# Varying a minibinder against an actinomycete cell entry protein

The surface that this binder covers, on a cell entry protein from Actinomycetes, is built mostly from helices and loops. Near the target's N-terminus, a valine, a proline and a phenylalanine form a hydrophobic patch. Around it lie asparagines, which offer hydrogen bonds, and positively charged arginines.

Target sequence: MDSHRVNPFNQRVIEEFRANGGHVGGEFAGQSLLLLTTTGARSGLPRTTPALYLPDGPDRLAVFASNGGSPTAPAWYHNLTAHPLATVEVGTRTYRSRAVEVTGEDRDRLWALQVAAHPQFAAFQERAGRRIPVMVLTPWSARA

Starting binder, 87 residues: MLEGLSPDAVLEELNRELQSFKQSLYRYLYYISSEKKVKRVYDNFKEFRKNLEEKYGKSKKLMKKADKFLKGLMKEFKKFVKKWRAQ

All structures and binding outcomes here are computational predictions, and none has been measured experimentally.

The binder's first helix runs along this surface, and its second helps cover target Val6, Pro8 and Phe9. Each variant makes one or two swaps in the binder and is compared with the baseline, meaning the best design so far.

## Glutamate in place of Leu29

Leu29, in the binder's first helix, has no steady contact with the target. With glutamate there, computed binding goes up sharply, and this variant becomes the baseline.

Glu29 only grazes target Arg127. Further along, binder Glu13 settles against target Ser43 and Leu45, and binder Glu17 gains a salt bridge to target Arg47, while binder Arg27 stops packing against target Glu27. An acid near an arginine may help seat the whole helix, though so light a contact hardly explains the size of the gain.

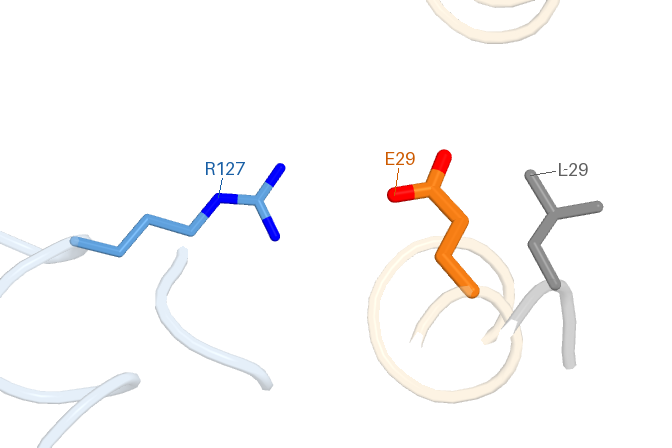
Glutamate (orange) in place of Leu29 (gray), with target Arg127 in blue. Each close-up shows one of several predicted models, with close polar atoms joined by dashes; only those that persist from model to model count as bonds in the text.

## Aspartate in place of Asn44

Asn44, in the second helix, rests on target Pro8 and Phe9. Aspartate leaves computed binding about the same, so the baseline stands. It keeps that packing and adds a salt bridge to target Arg12, whose benefit may be offset by the cost of stripping water from the charges.

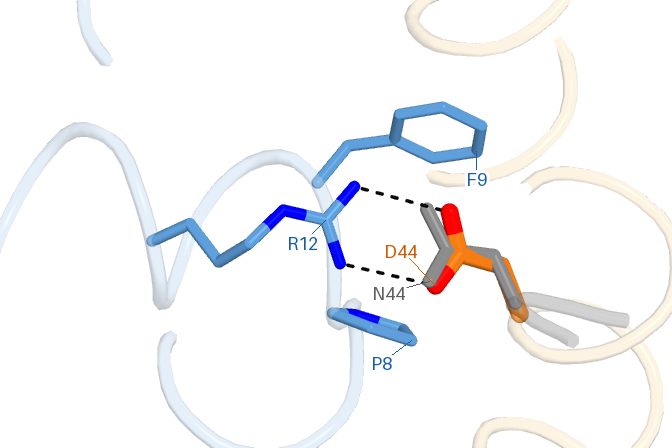
Aspartate in place of Asn44, with target Pro8, Phe9 and Arg12.

## Arginine in place of Phe21, glutamine in place of Asn44

Phe21 and Asn44 reach target Pro8 and Phe9 from different binder helices. Swapping both brings a large predicted loss, and neither change is kept. The binder can no longer be placed with confidence, so its new contacts are unknown. Putting a charge against a hydrophobic patch is a likely cause, but the glutamine may contribute.

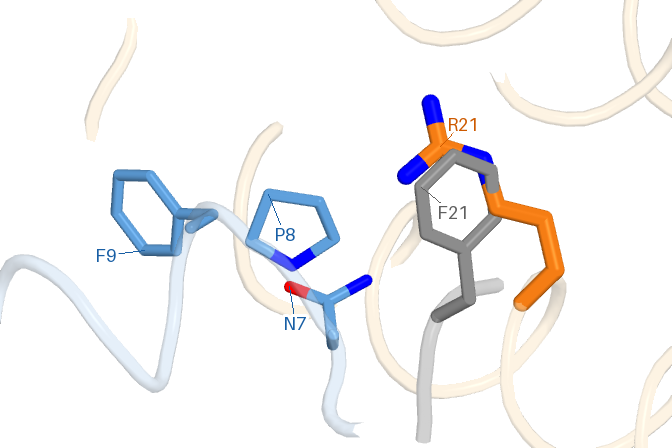
Arginine in place of Phe21, with target Asn7, Pro8 and Phe9.

## Tyrosine in place of Ala9

Ala9, early in the first helix, lightly brushes target Arg42 and Ser43. The tyrosine variant is predicted to bind more weakly and is dropped. The ring lies against target Ser43, while binder Glu13 loses its hydrogen bond there and its packing with target Ser43 and Leu45. The bulkier residue seems to displace a useful neighbour.

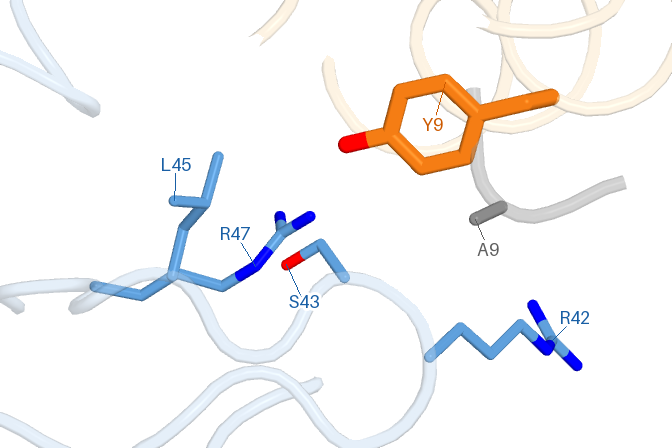
Tyrosine in place of Ala9, with target Arg42, Ser43, Leu45 and Arg47.

## Glutamate in place of Met1, arginine in place of Glu13

Binder Met1, in the opening loop, just reaches target Leu45. Binder Glu13 lies against that leucine, hydrogen-bonds to target Ser43 and forms a salt bridge with target Arg47. Computed binding goes down steeply with these swaps, which are discarded.

Neither new residue holds a steady contact, and binder Glu17 also loses its bridge to target Arg47. A new hydrogen bond from binder Tyr30 to the backbone of target Gln120 does not compensate. Repulsion between the arginines is plausible, though the two swaps are not separated here.

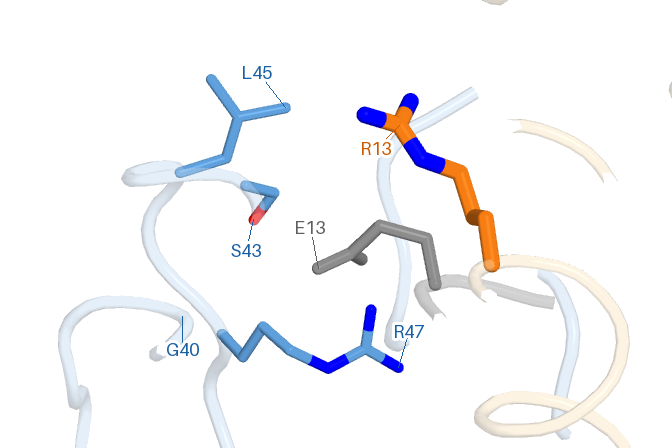
Arginine in place of Glu13, with target Ser43, Leu45 and Arg47.

## Serine in place of Met1

This time binder Met1, with its faint touch on target Leu45, changes alone. Predicted binding holds level, and methionine stays. Serine makes the same glancing contact, suggesting that this position matters little and that the preceding loss owes more to position 13.

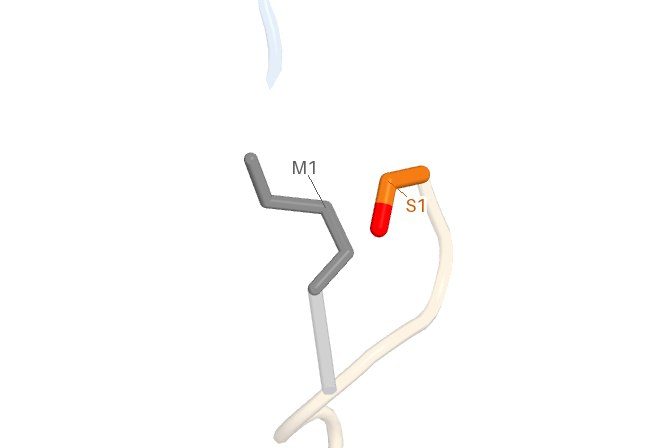
Serine in place of Met1, with the old binder laid onto the new pose and no target residue near enough to draw.

## Alanine in place of Val41

Val41, in the second helix, sits against target Phe9. Alanine makes little difference to computed binding and is not adopted. It scarcely reaches the ring, but binder Arg16, Tyr26 and Tyr30 gain contacts with target Asn79, Ser70 and Ala123, respectively. These may compensate, or the valine may simply be peripheral.

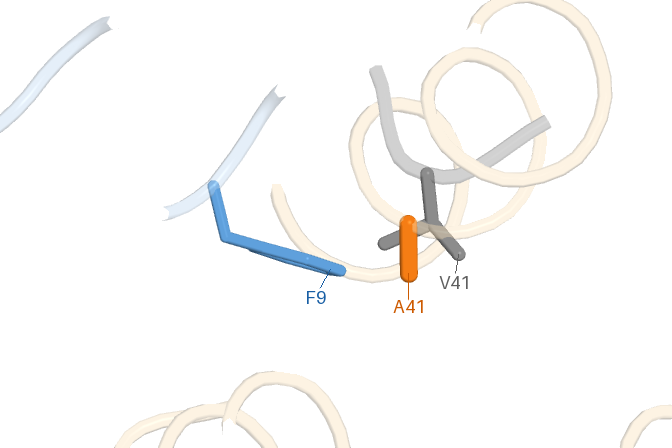
Alanine in place of Val41, with target Phe9.

## Arginine in place of Glu13, isoleucine in place of Phe48

Glu13 engages target Ser43, Leu45 and Arg47, while Phe48, in the second helix, covers target Val6, Asn7 and Pro8. This variant is predicted to bind far worse and is set aside.

Arg13 again finds no steady partner, and binder Glu17 again loses its salt bridge. Ile48 reaches only target Pro8. The repeated pattern points toward the charge reversal, although thinner hydrophobic cover could add to the loss.

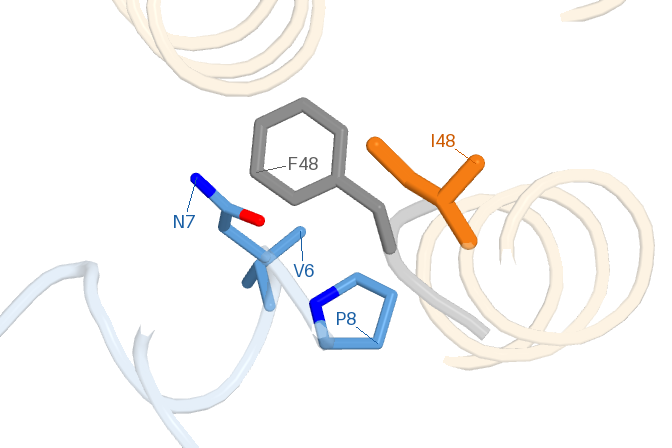
Isoleucine in place of Phe48, with target Val6, Asn7 and Pro8.

## Arginine in place of Tyr28, glutamate in place of Tyr31

Late in the first helix, Tyr28 leans on target Phe9 and Tyr31 on target Glu27. The pair of swaps is predicted to diminish binding greatly, so both tyrosines stay. No reliable pose emerges. Arginine may suit the hydrophobic patch poorly, and glutamate may repel target Glu27, but their shares cannot be told apart.

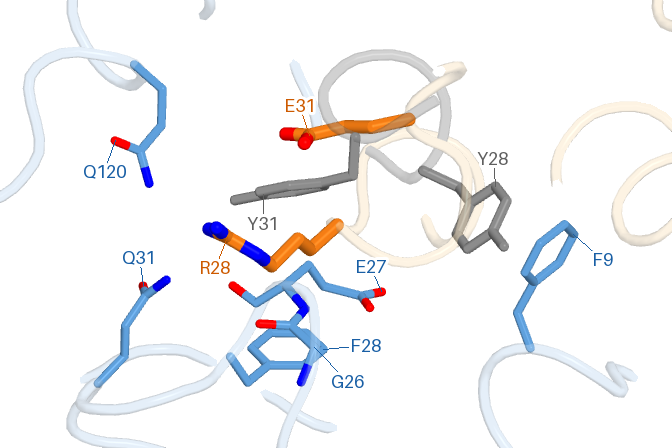
Arginine in place of Tyr28 and glutamate in place of Tyr31, laid onto the earlier design's pose, with target Phe9, Glu27, Phe28 and Gln120.

## Aspartate in place of both Glu12 and Glu17

These first-helix glutamates form salt bridges, Glu12 with target Arg42 and Glu17 with target Arg47. Shortening both gives a predicted gain and a new baseline.

Asp12 still touches target Arg42 but loses the bridge, whereas Asp17 keeps both its bridge and its packing against target Val6. Binder Gln19 gains a hydrogen bond to target Thr72, and binder Tyr26 meets target Ser70, though binder Lys55 now sits near the like charge of target Arg47. Shorter acids may let the helix settle better, but neither swap can be credited alone.

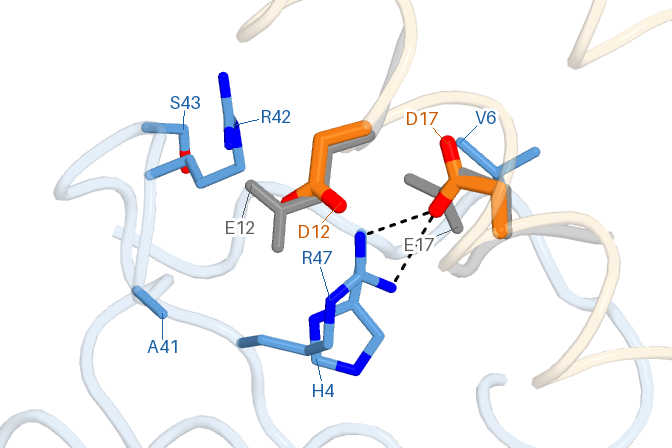
Aspartate in place of Glu12 and Glu17, with target Val6, Arg42, Ser43 and Arg47.

## Glutamine in place of Arg16

Arg16, midway along the first helix, touches target Ala75 and hydrogen-bonds to target Asn79. Glutamine is predicted to boost binding and is carried forward.

It preserves those contacts and adds packing and a hydrogen bond with target Arg47. The backbone of binder Glu13 also bonds to that arginine, and binder Ala9 closes onto target Arg42 and Ser43. A neutral amide probably fits this positive region better because it offers hydrogen bonds without repulsion.

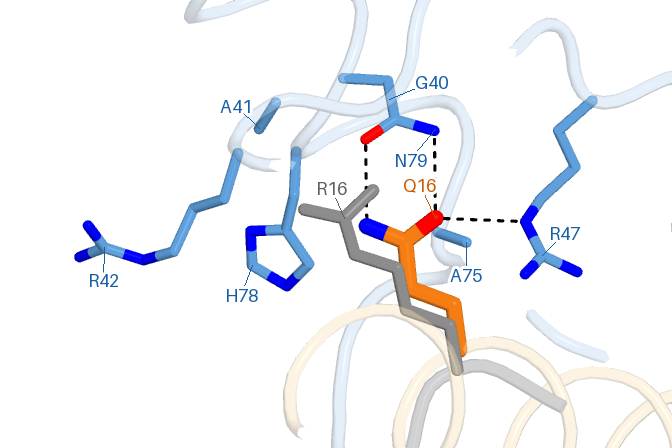
Glutamine in place of Arg16, with target Arg42, Arg47, Ala75 and Asn79.

## Aspartate in place of Glu13

Glu13 now contacts target Ser43, Leu45 and Arg47, the last through both side chain and backbone. With aspartate, computed binding is essentially unchanged, and glutamate stays. Only the salt bridge to target Arg47 survives at this position, which suggests that charge matters more here than reach.

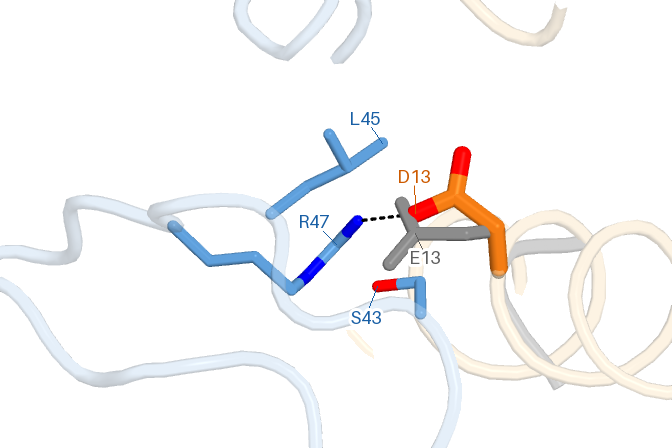
Aspartate in place of Glu13, with target Ser43, Leu45 and Arg47.

## Aspartate in place of Asn44, on the current baseline

Asn44 still lies against target Pro8 and Phe9. The swap again brings neither a predicted gain nor a loss, and is left out. As before, aspartate keeps the packing and pairs with target Arg12, showing that an extra modelled salt bridge need not improve a design.

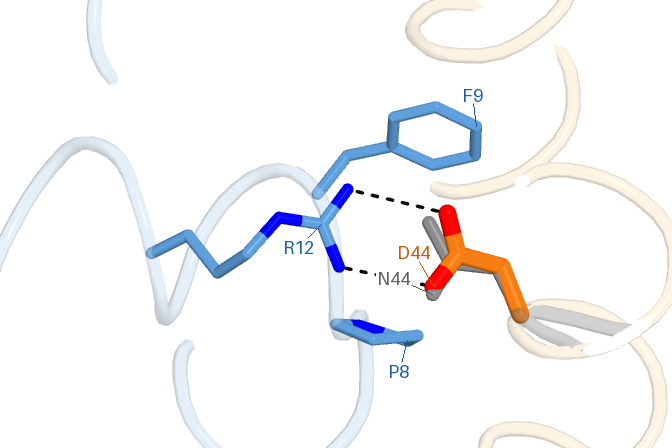
Aspartate in place of Asn44, beside target Pro8, Phe9 and Arg12.

## Serine in place of Asp12

Asp12 rests against target Arg42. The serine variant is predicted to bind about as well, so the baseline is retained. Serine keeps the contact, although binder Ala9 loses its own with that arginine. A negative charge at position 12 appears dispensable.

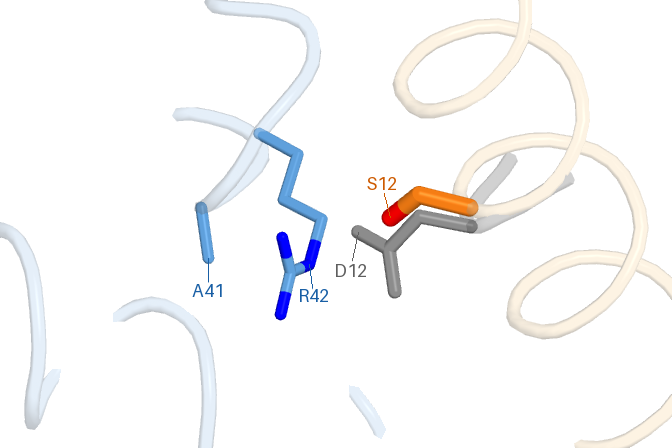
Serine in place of Asp12, with target Ala41 and Arg42.

## Methionine in place of Asp12, arginine in place of Tyr31

Asp12 touches target Arg42, while Tyr31 lies against target Glu27 and hydrogen-bonds to target Gln120. Computed binding goes down, and the pair is rejected.

Both new residues keep the packing, but Arg31 lacks the hydrogen bond and forms no salt bridge with target Glu27. Losing the tyrosine is a reasonable explanation, though methionine is never tested alone.

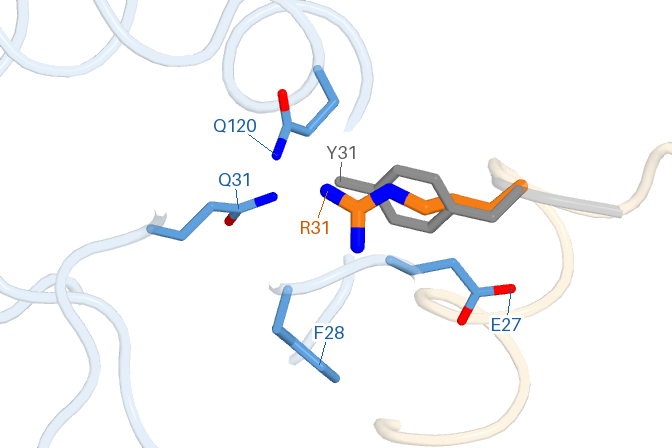
Arginine in place of Tyr31, with target Glu27, Phe28, Gln31 and Gln120.

## Glycine in place of Gln23

Gln23, in the first helix, presses against Asn67 in a target loop. With glycine, the design is predicted to bind more tightly and becomes the baseline.

Gly23 only skims target Asn67 and Gly68. The backbone of binder Gln19 now hydrogen-bonds to that asparagine, while its bond to target Thr72 gives way to packing. Glycine usually destabilizes a helix, but here the room it makes for the target loop may outweigh that cost.

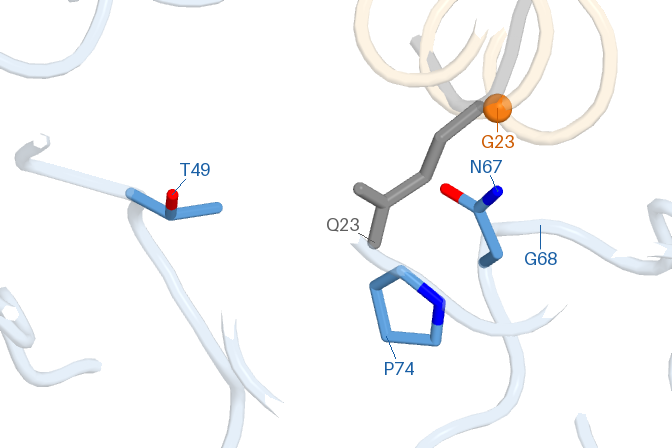
Glycine in place of Gln23, with target Thr49, Asn67, Gly68 and Pro74.

## Isoleucine in place of Lys55

Lys55, in the second helix, holds its positive charge near target Arg47. Computed binding hardly moves with isoleucine, and lysine remains. The swap removes the like-charge pairing and adds packing against the target's Met1 and Val6, so the contacts do not explain the flat result.

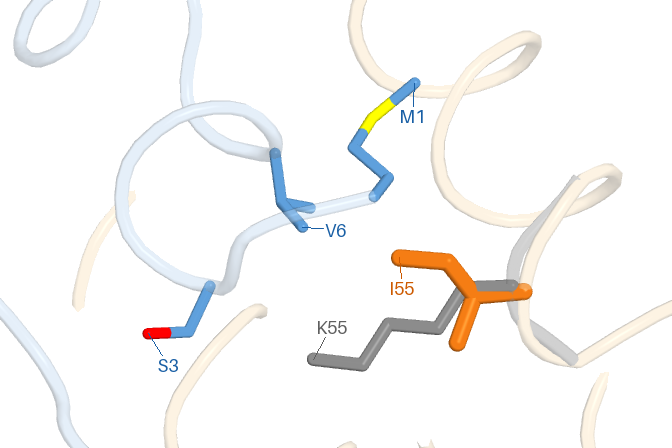
Isoleucine in place of Lys55, with target Met1, Ser3 and Val6.

## Phenylalanine in place of Tyr26

Tyr26, in the first helix, lies across target Gly68, Gly69, Ser70 and Arg127. Predicted binding is much the same with phenylalanine, leaving the baseline in place. The same contacts persist, so the ring probably matters more than its hydroxyl.

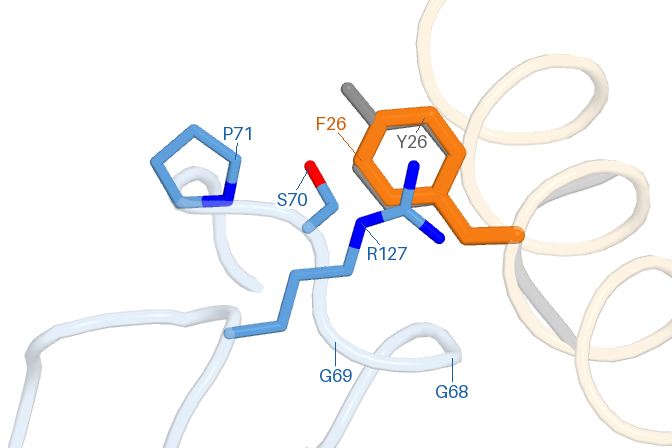
Phenylalanine in place of Tyr26, with target Gly68, Gly69, Ser70 and Arg127.

## Histidine in place of Ser20, tyrosine in place of Phe48

Ser20, in the first helix, hydrogen-bonds to target Asn7 and Asn10, and Phe48 covers target Val6 through Pro8. The result is a predicted loss, and neither swap is kept.

Tyr48 retains its predecessor's contacts. His20 keeps a bond to target Asn10 and reaches target Arg47 and Thr49, but gives up target Asn7. The backbone bond from binder Gln19 to target Asn67 also disappears, along with some packing by binder Glu13 and Asp17. Histidine may be too large for this spot, though the tyrosine could share the blame.

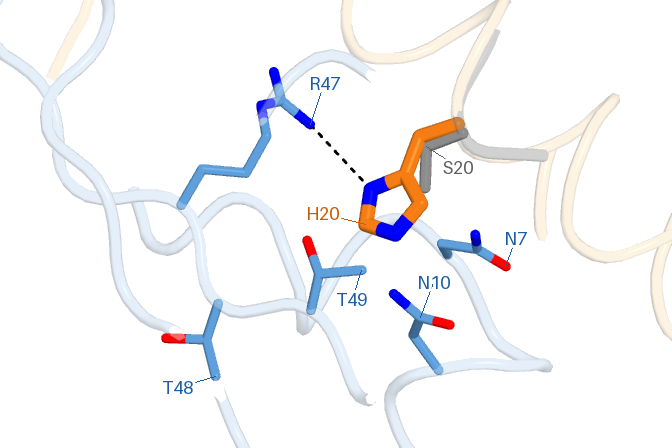
Histidine in place of Ser20, with target Asn7, Asn10, Arg47 and Thr49.

## The resulting design

The best design overall is the variant that introduces Gly23: MLEGLSPDAVLDELNQDLQSFKGSLYRYEYYISSEKKVKRVYDNFKEFRKNLEEKYGKSKKLMKKADKFLKGLMKEFKKFVKKWRAQ

It carries aspartate in place of Glu12 and Glu17, glutamine in place of Arg16, glycine in place of Gln23 and glutamate in place of Leu29. It is predicted to bind far better than the start, with a confidently modelled interface in which binder Glu29 forms a salt bridge with target Arg127.

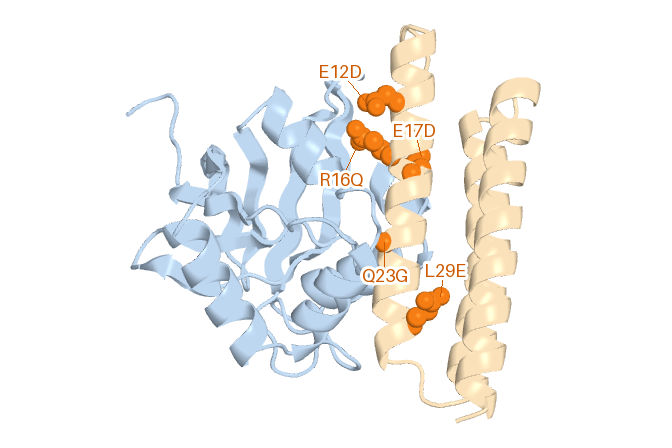
The whole final complex, with the target pale blue, the binder pale orange and the side chains that differ from the start as orange spheres.

## What this target wants from a binder

The predictions favor aromatic cover for target Val6, Pro8 and Phe9, supplied by binder Phe21, Tyr28 and Phe48, together with binder Tyr31 beside target Glu27 and Gln120. Every variant replacing one of these is predicted to bind worse, although each includes a second swap. At binder position 26, either tyrosine or phenylalanine serves.

Around target Arg47, they favor acids at binder positions 13 and 17 and a neutral hydrogen-bonding side chain at 16. Near target Arg127, they strongly prefer glutamate to leucine at binder position 29.

Where the first helix runs close to the target, they favor small binder residues: alanine at 9, glycine at 23 and probably serine at 20, which joins binder Ser24 in bonding to target Asn7 and Asn10.

The changes to avoid appear to be bulk at those close approaches, positive charge at binder positions 13 and 16, and charged replacements for the interface aromatics. The single swaps tried at binder positions 1, 12, 41, 44 and 55 leave computed binding about level, suggesting some freedom there.